# Fitting an antibody Fv to an EfeO-type cupredoxin-like domain

We start with an antibody Fv that the model cannot seat reliably on its target, an EfeO-type cupredoxin-like domain-containing protein from Gammaproteobacteria. Every structure and binding change here is computed, not observed.

Target: MSPCVYTPSVIEVQAGSPLTLKFNRKDASPCTETVLIPALEISASLKLNDITSVPVPALAVGKYEFHCQMQMYRGVINVV

Starting design: VH: QVQLLESGGGLVQPGGSLRLSCAASGFTFSDYGMSWVRQAPGKGLEWVSGIGPYGSSTYYADSVKGRFTISRDNSKNTLYLQMNSLRAEDTAVYYCARVSEKPDDVGGFGYWGQGTLVTVSS VL: QSVLTQPPSASGTPGQRVTISCSGSSSNGRLYFVSWYQQLPGTAPKLLIYKSKKRPSGVPDRFSGSKSGTSASLAISGLQSEDEADYYCSALDLSNGADVFGGGTKLTVL

In silico complex, binder last:
Amino acid sequence: MSPCVYTPSVIEVQAGSPLTLKFNRKDASPCTETVLIPALEISASLKLNDITSVPVPALAVGKYEFHCQMQMYRGVINVV
Amino acid sequence: QVQLLESGGGLVQPGGSLRLSCAASGFTFSDYGMSWVRQAPGKGLEWVSGIGPYGSSTYYADSVKGRFTISRDNSKNTLYLQMNSLRAEDTAVYYCARVSEKPDDVGGFGYWGQGTLVTVSS
Amino acid sequence: QSVLTQPPSASGTPGQRVTISCSGSSSNGRLYFVSWYQQLPGTAPKLLIYKSKKRPSGVPDRFSGSKSGTSASLAISGLQSEDEADYYCSALDLSNGADVFGGGTKLTVL
């Protein structure tokens, strides 16, 4: 069984600009009910078939993982 | 006012079953994850189980996996814990707790009930 | 499953600052989504700090939290006799999605 990913799984942004991530949850898998950005201690619950906005503060250059609570779905914010 | 009221505790023999309920009021129940946390007499806090706001994600401590089932009914504002194959070490006060200070968030148990005592003994 | 380690006891006198540590010992050692709870005798726990350093409404600012990768601390400044209680840390174990509590610290106010 293939690992699951967010689409897109890589998000590129410029350093110093705040952003809002919008998660459109289409997958009924239980793991996708929650998204975490652990380095920033940001979390959100995602309603199935709905769009959830997650504000993210301006970030320094680097890579910031986001994933579901059991890490079955993964993505990264690549700040350049 | 956020209120959480546990019920269903009592005395049960090893191998038996109990179902705990937690009635929630004073907030939009379906916006919050919920957890059960227990405390054996004279001991520390032990997280038991958690459930997401929409009831699809469930999580269990290794000590209860396969024996306990968490569930919720958002139309009744009620959290449940079905406990099967009970053991003496399951004896504890069981607390219902709301996950987080803010809706649709994870992080901390912001509100707790007063607890319900489960005693497992012959 | 992860273990969080706290000192079993701590003490201080009124007006002093006391700190209580919390460290991970069996996962990769890093702590995520750290919370702190106060439990007075005979009562349910009360949330003091969540997400390492945030205070819920109604918690005085003399309670503060900090985190440094593999450890976290709760600081209580201006210690008062009513602060005598048990204190617990918790964190999310990212390897399995489960919450974990530390073993607790009994704070005595002398």
């Amino acid at each position: 069984m293939s690992p699951c990913v967010y689409t897109p799984s890589v998000i590129e942004v410029q350093a110093g600009s705040p952003l809002t991530l919008k998660f459109n949850r289409k997958d009924a898998s239980p793991c996708t009910e929650t998204v975490l950005i652990p380095a920033l201690e940001i979390s959100a619950s995602l309603k199935l078939n709905d769009i959830t906005s997650v504000p993210v503060p301006a970030l320094a250059v680097g890579k910031y993982e986001f994933h579901c609570q059991m890490q079955m779905y993964r993505g990264v914010i690549n700040v350049v | 006012q956020v209120q959480l009221l546990e019920s269903g505790g009592g005395l049960v023999q090893p191998g038996g079953s109990l179902r705990l309920s937690c009635a929630a009021s004073g907030f939009t129940f379906s916006d919050y994850g919920m957890s059960w946390v227990r405390q054996a007499p004279g001991k520390g806090l032990e997280w038991v189980s958690g459930i997401g706001p929409y009831g699809s994600s469930t999580y269990y401590a290794d000590s209860v996996k396969g024996r306990f089932t968490i569930s919720r009914d958002n139309s009744k504002n009620t959290l449940y814990l079905q406990m099967n194959s009970l053991r003496a070490e399951d004896t504890a006060v069981y607390y219902c707790a709301r996950v987080s200070e803010k809706p649709d968030d994870v992080g901390g148990f912001g509100y707790w009930g007063q607890g319900t005592l489960v005693t497992v003994s012959s | 499953q992860s273990v969080l380690t706290q000192p079993p006891s701590a003490s201080g006198t009124p007006g002093q600052r006391v700190t209580i540590s919390c460290s991970g010992s069996s996962s990769n050692g890093r702590l995520y989504f750290v919370s702190w709870y106060q439990q007075l005798p005979g009562t349910a726990p009360k949330l003091l700090i969540y997400k390492s350093k945030k205070r819920p409404s109604g918690v005085p600012d003399r309670f503060s939290g900090s985190k440094s990768g593999t450890s976290a601390s709760l600081a209580i400044s201006g210690l008062q006799s009513e602060d005598e209680a048990d204190y617990y840390c918790s964190a999310l174990d990212l390897s399995n999605g489960a919450d974990v509590f530390g073993g607790g610290t009994k704070l005595t106010v002398l």

Numbering runs sequentially along each chain. Binder residues carry a VH or VL label, and unlabelled residues belong to the target. Each candidate is compared with the parent, the best design so far.

## CDR-H2 and CDR-L3

Without a settled pose, VH Ser56 has no assignable partners. How would you categorise VH S56D: affinity-enhancing, affinity-reducing or affinity-neutral?

Prediction: affinity-enhancing, and it becomes the parent. VH Asp56 forms a salt bridge with Arg25 and a backbone hydrogen bond to Glu33. The charge pair probably anchors the loop, despite Glu33's negative charge nearby.

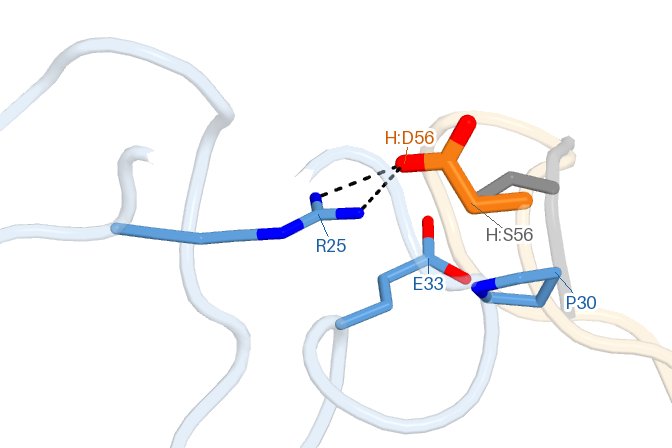
VH S56D beside Arg25, Pro30 and Glu33, with the old side chain gray, the new one orange and target residues blue. In every panel, a dashed line is a polar contact in that particular model; a bond that most other predictions lack is treated as absent in the text.

VH Pro53 rests against Glu33 and Ser45. Can VH P53S be regarded as beneficial for engaging the target?

Prediction: no, it is strongly detrimental. The candidate has no dependable pose, perhaps because proline's rigid ring holds CDR-H2 in shape.

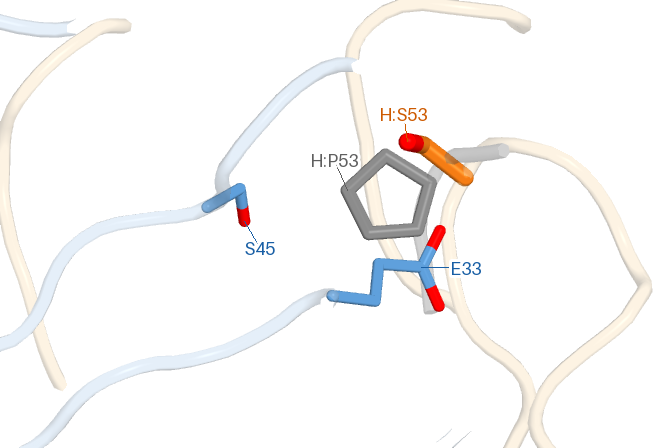
VH P53S overlaid on the parent's pose, with Glu33 and Ser45.

VL Leu92 only grazes Leu36 and Gln69. Is binding diminished in the VL L92F candidate?

Prediction: yes, greatly. Again the complex cannot be placed with confidence. The larger ring may crowd its surroundings, but no contacts are available to show it.

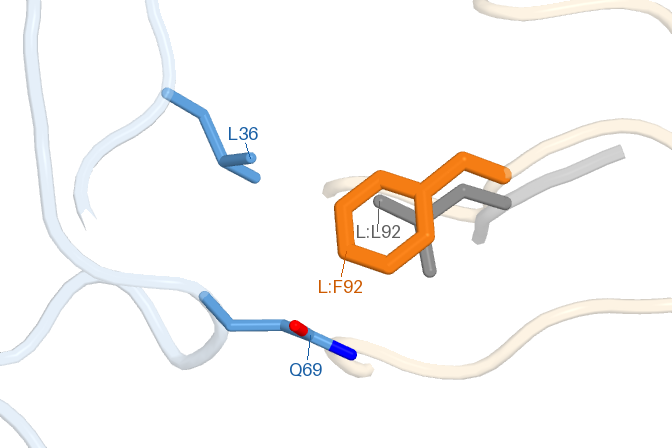
VL L92F overlaid on the parent's pose, with Leu36 and Gln69.

VL Ser95 brushes Gln71. Does VL S95T enhance affinity, reduce it or leave it alone?

Prediction: affinity-neutral, so the parent stays. Threonine is just as peripheral, and its extra methyl apparently finds little to do. Elsewhere, VH Pro53 loses touch with Glu33.

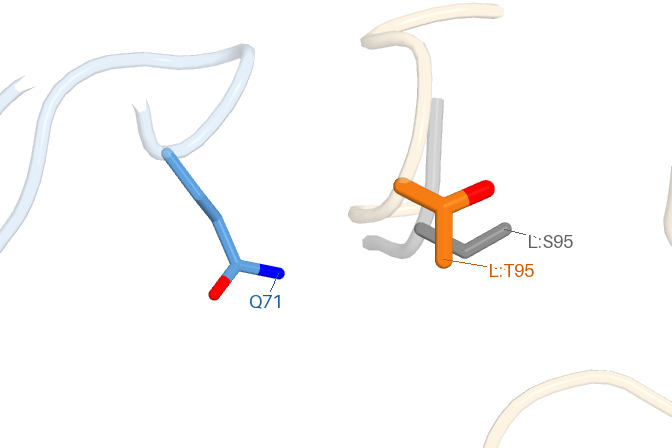
VL S95T beside Gln71.

## CDR-H3 and CDR-L1

VH Pro103 has no lasting target contact. Is VH P103Y beneficial for engagement?

Prediction: yes, and it is carried forward. VH Tyr103 hydrogen-bonds through its backbone to Ser45, including a backbone-to-backbone bond. Replacing proline frees an amide hydrogen, which may matter more than the aromatic ring. New hydrogen bonds also join VH Asp104 to Ser43, VH Ser57 to Pro30 and VH Tyr59 to Gln69, while some CDR-H2 contacts with Pro30 and Glu33 lapse.

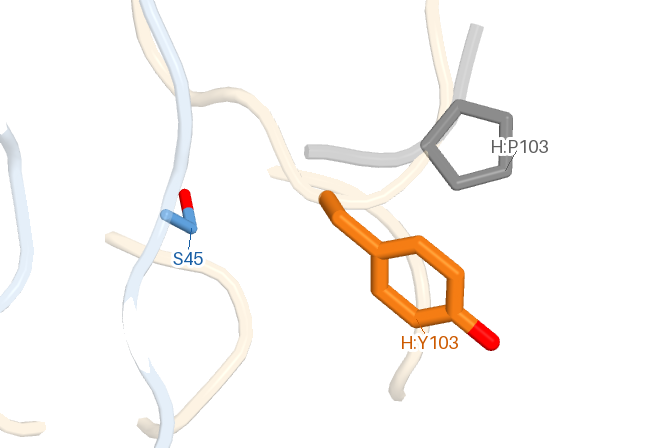
VH P103Y beside Ser45.

VL Val34 scarcely reaches Glu41. Does VL V34P diminish binding?

Prediction: no, binding is about the same, and the parent is retained. Proline is equally marginal to Glu41, so little seems to be at stake.

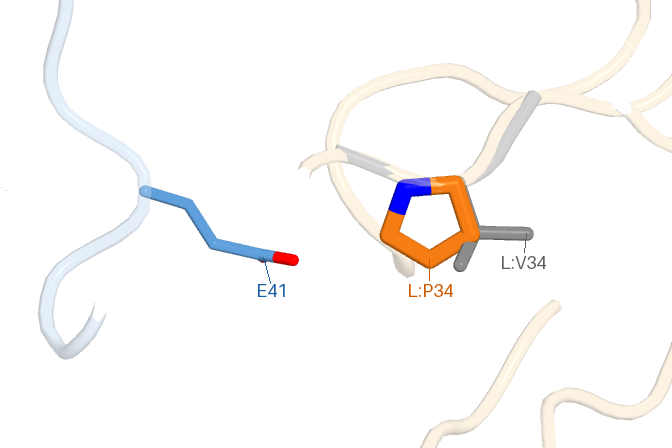
VL V34P beside Glu41.

## The heavy-chain loops around Glu33

VH Ser57 hydrogen-bonds to Pro30's backbone and to Glu33, against which it also rests. Where does VH S57L fall: enhancing, reducing or neutral?

Prediction: affinity-neutral, and it is not adopted. Leucine lies against Pro30, Glu33 and Gln69 and keeps the backbone bond to Glu33. However, the hydroxyl's bonds disappear, as do VH Tyr59's hydrogen bond to Gln69 and its contact with Met70. Gains and losses plausibly cancel.

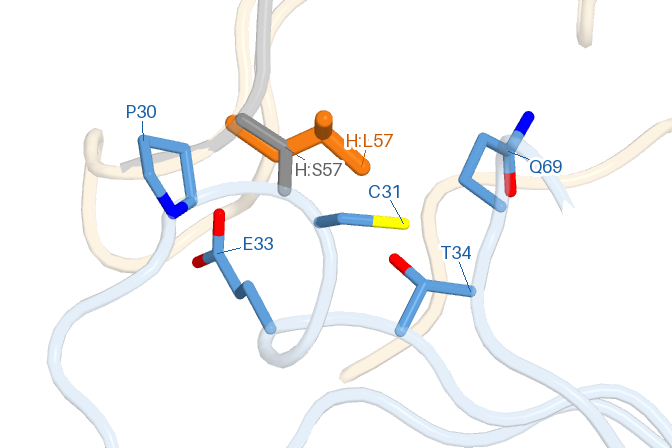
VH S57L among Pro30, Cys31, Glu33, Thr34 and Gln69.

VH Gly55 skims Glu33, while VH Asp56 pairs with Arg25 and bonds to Glu33. Can VH G55Y + D56Y be considered beneficial?

Prediction: no, it is detrimental. VH Tyr55 hardly meets Glu33, and VH Tyr56 trades the salt bridge and backbone bond for contact with Pro30. The lost charge pair is a likely cause, though the substitutions are not separated.

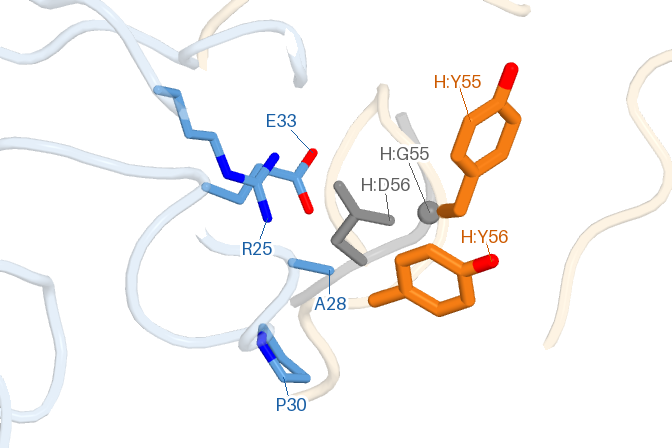
VH G55Y + D56Y near Arg25, Ala28, Pro30 and Glu33.

VH Ser57 bonds to Pro30 and Glu33, and VH Asp105 touches and bonds to Thr34 while sitting near Glu33's like charge. Is binding diminished with VH S57L + D105N?

Prediction: no, it is enhanced, and the pair enters the parent. VH Leu57 covers Pro30, Glu33, Gln69 and Met70, and VH Asn105 hydrogen-bonds to Thr34 and Ser45. VH Tyr59 and VH Val106 give up some contacts. Since leucine alone is neutral, relieving repulsion from Glu33 probably tips the balance.

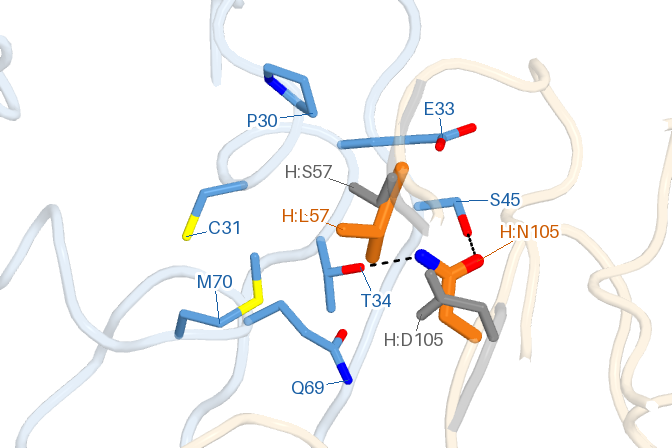
VH S57L + D105N among Pro30, Glu33, Thr34, Ser45, Gln69 and Met70.

VH Ser100 makes no persistent contact with the target. How would you categorise the effect of VH S100Y on affinity?

Prediction: affinity-enhancing, giving a new parent. Tyrosine makes no persistent contact either, so the interface does not explain the gain. It might support the shape of CDR-H3.

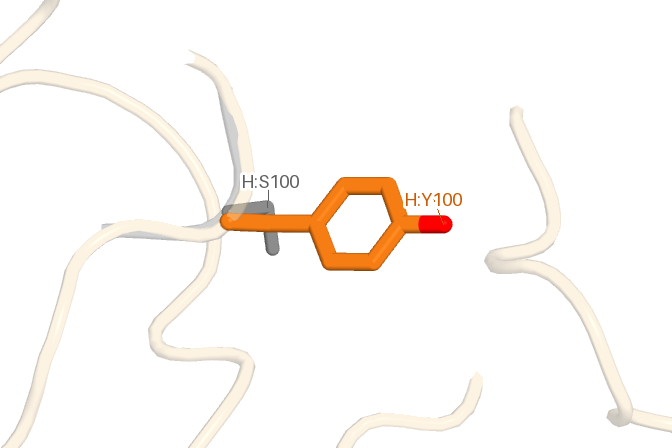
VH S100Y, with no target residue close enough to draw.

VH Leu57 spans Pro30, Glu33, Gln69 and Met70, and VH Asn105 now bonds to Thr34 and Gln69. Does VH L57S + N105T benefit engagement?

Prediction: no, it is strongly detrimental. Serine hydrogen-bonds to Glu33 but leaves the other three partners, although VH Tyr59 regains Met70. Threonine keeps both of asparagine's partners. Lost nonpolar contact may contribute, but this candidate cannot apportion the damage.

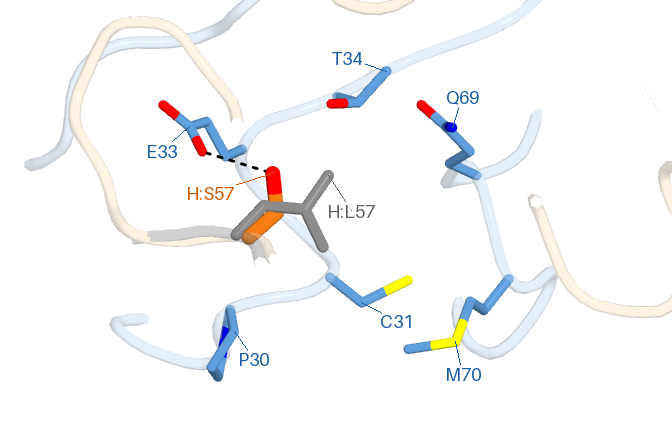
VH L57S + N105T, showing position 57 among Pro30, Glu33, Gln69 and Met70.

VH Tyr54 lies across Glu33, Ser45, Leu46 and Lys47. Is binding diminished by VH Y54Q?

Prediction: yes. Glutamine retains the backbone bond to Glu33 but otherwise touches only Lys47. A broad ring seems to cover this patch better than a slender polar chain.

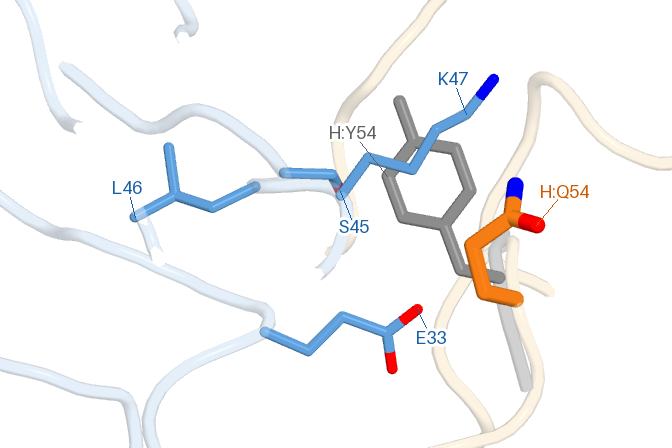
VH Y54Q beside Glu33, Ser45, Leu46 and Lys47.

VH Asp56 holds its salt bridge to Arg25, close to Glu33. Is VH D56H affinity-enhancing, affinity-reducing or affinity-neutral?

Prediction: sharply affinity-reducing. Histidine avoids the like charge and still bonds to Glu33, but offers Arg25 only a hydrogen bond. VH Tyr59 also leaves Gln69. Attraction to Arg25 appears to outweigh repulsion from Glu33.

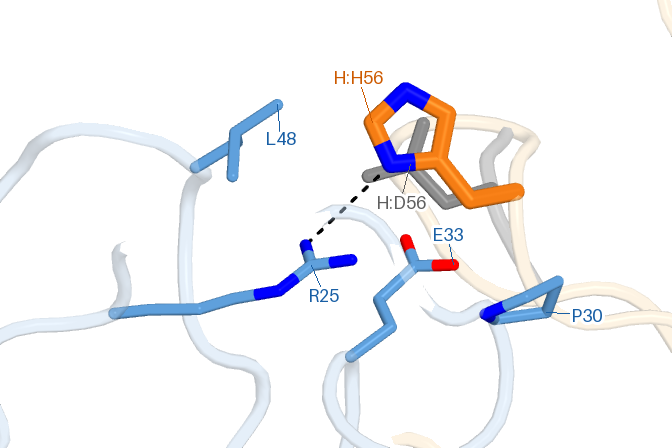
VH D56H near Arg25, Pro30, Glu33 and Leu48.

Return to VH Leu57, lying against Pro30, Glu33, Gln69 and Met70. Can VH L57S alone be regarded as beneficial?

Prediction: no, it is detrimental. Serine touches Pro30 and bonds to Glu33 but misses Gln69 and Met70. VH Tyr59 recovers Met70, while VH Tyr103 loses a bond to Ser45. Leucine, neutral earlier, thus seems useful alongside VH Asn105 and VH Tyr100. The steeper fall with VH N105T added suggests that threonine carries its own cost.

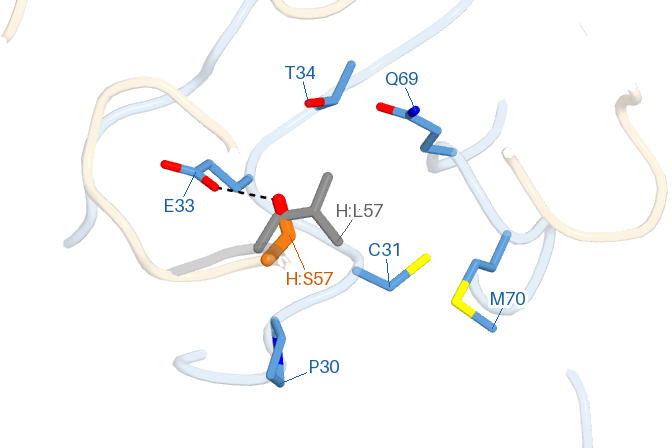
VH L57S among Pro30, Cys31, Glu33, Thr34, Gln69 and Met70.

## The Ser43 and Arg25 strands

VH Asp104 hydrogen-bonds to Ser43 and, through its backbone, to Ser45. Is binding diminished in the VH D104Y candidate?

Prediction: yes. Tyrosine still touches Ser43 but makes neither bond. VL Phe33 and VL Lys51 lose Ser43, and VH Val106 loses Leu36, despite new contacts from VH Tyr103 and VH Asn105. The bulky ring probably disturbs a close polar fit.

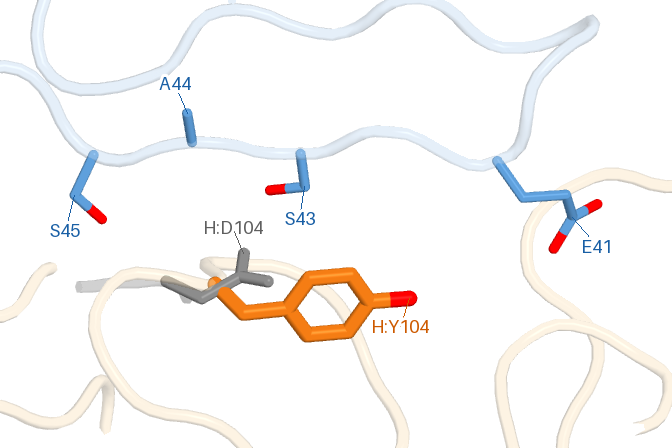
VH D104Y beside Glu41, Ser43, Ala44 and Ser45.

VH Asp56 pairs with Arg25, and VL Leu92 lightly meets Leu36 and Gln69. How would you categorise VH D56E + VL L92F?

Prediction: affinity-reducing, so the parent stands. Glutamate preserves the salt bridge and phenylalanine presses against Leu36 and Gln69. VH Val106 gains a bond to Ser43, while VH Leu57 loses Met70. These contacts do not clearly explain the decline. Phenylalanine is suspect from its earlier showing, but glutamate is never tested alone.

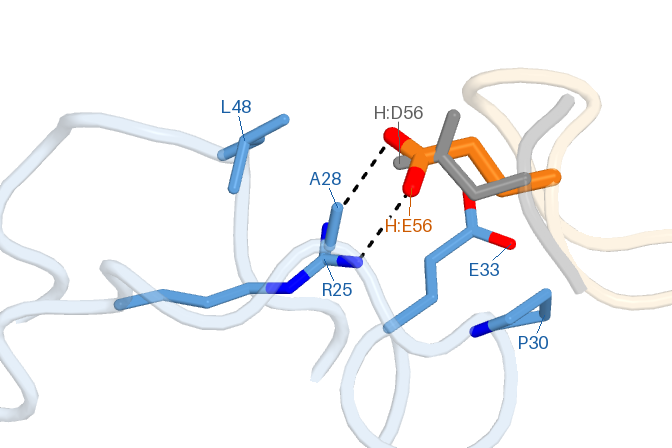
VH D56E + VL L92F, showing VH position 56 near Arg25, Pro30 and Glu33.

## What the target asks of a binder

The best design carries VH S56D + S57L + S100Y + P103Y + D105N. It has a confident modelled interface and is predicted to bind far better than the start.

Final design: VH: QVQLLESGGGLVQPGGSLRLSCAASGFTFSDYGMSWVRQAPGKGLEWVSGIGPYGDLTYYADSVKGRFTISRDNSKNTLYLQMNSLRAEDTAVYYCARVYEKYDNVGGFGYWGQGTLVTVSS VL: QSVLTQPPSASGTPGQRVTISCSGSSSNGRLYFVSWYQQLPGTAPKLLIYKSKKRPSGVPDRFSGSKSGTSASLAISGLQSEDEADYYCSALDLSNGADVFGGGTKLTVL

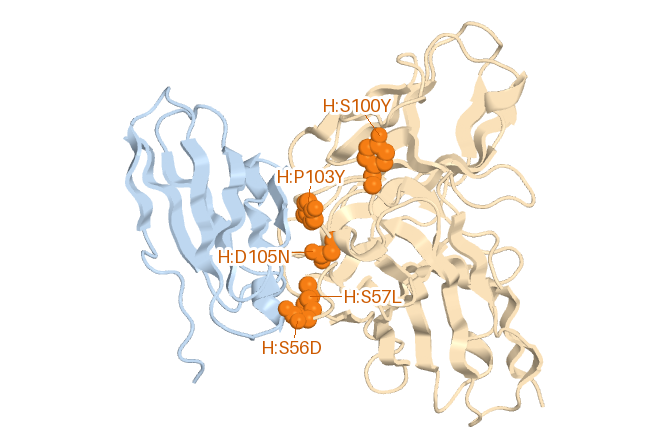
The final complex, target pale blue and binder pale orange, with side chains that differ from the start as orange spheres.

In CDR-H2, the predictions favor proline at VH 53, a broad aromatic at VH 54, aspartate at VH 56 facing Arg25, and leucine at VH 57 over Pro30 and Met70. In CDR-H3, they favor tyrosine at VH 103, whose backbone bonds to Ser45, aspartate at VH 104 for Ser43, and uncharged asparagine at VH 105 near Glu33. Tyrosine at VH 100 helps for reasons unseen.

The unchanged light chain completes the modelled interface: VL Phe33 covers Leu36, Pro38 and the Glu41 to Ser43 stretch, while VL Lys67 pairs with Glu41. The predictions argue against giving up the Arg25 salt bridge, replacing VH Pro53 with serine, shrinking VH 54 or 57, or placing bulky rings at VH 104 and VL 92.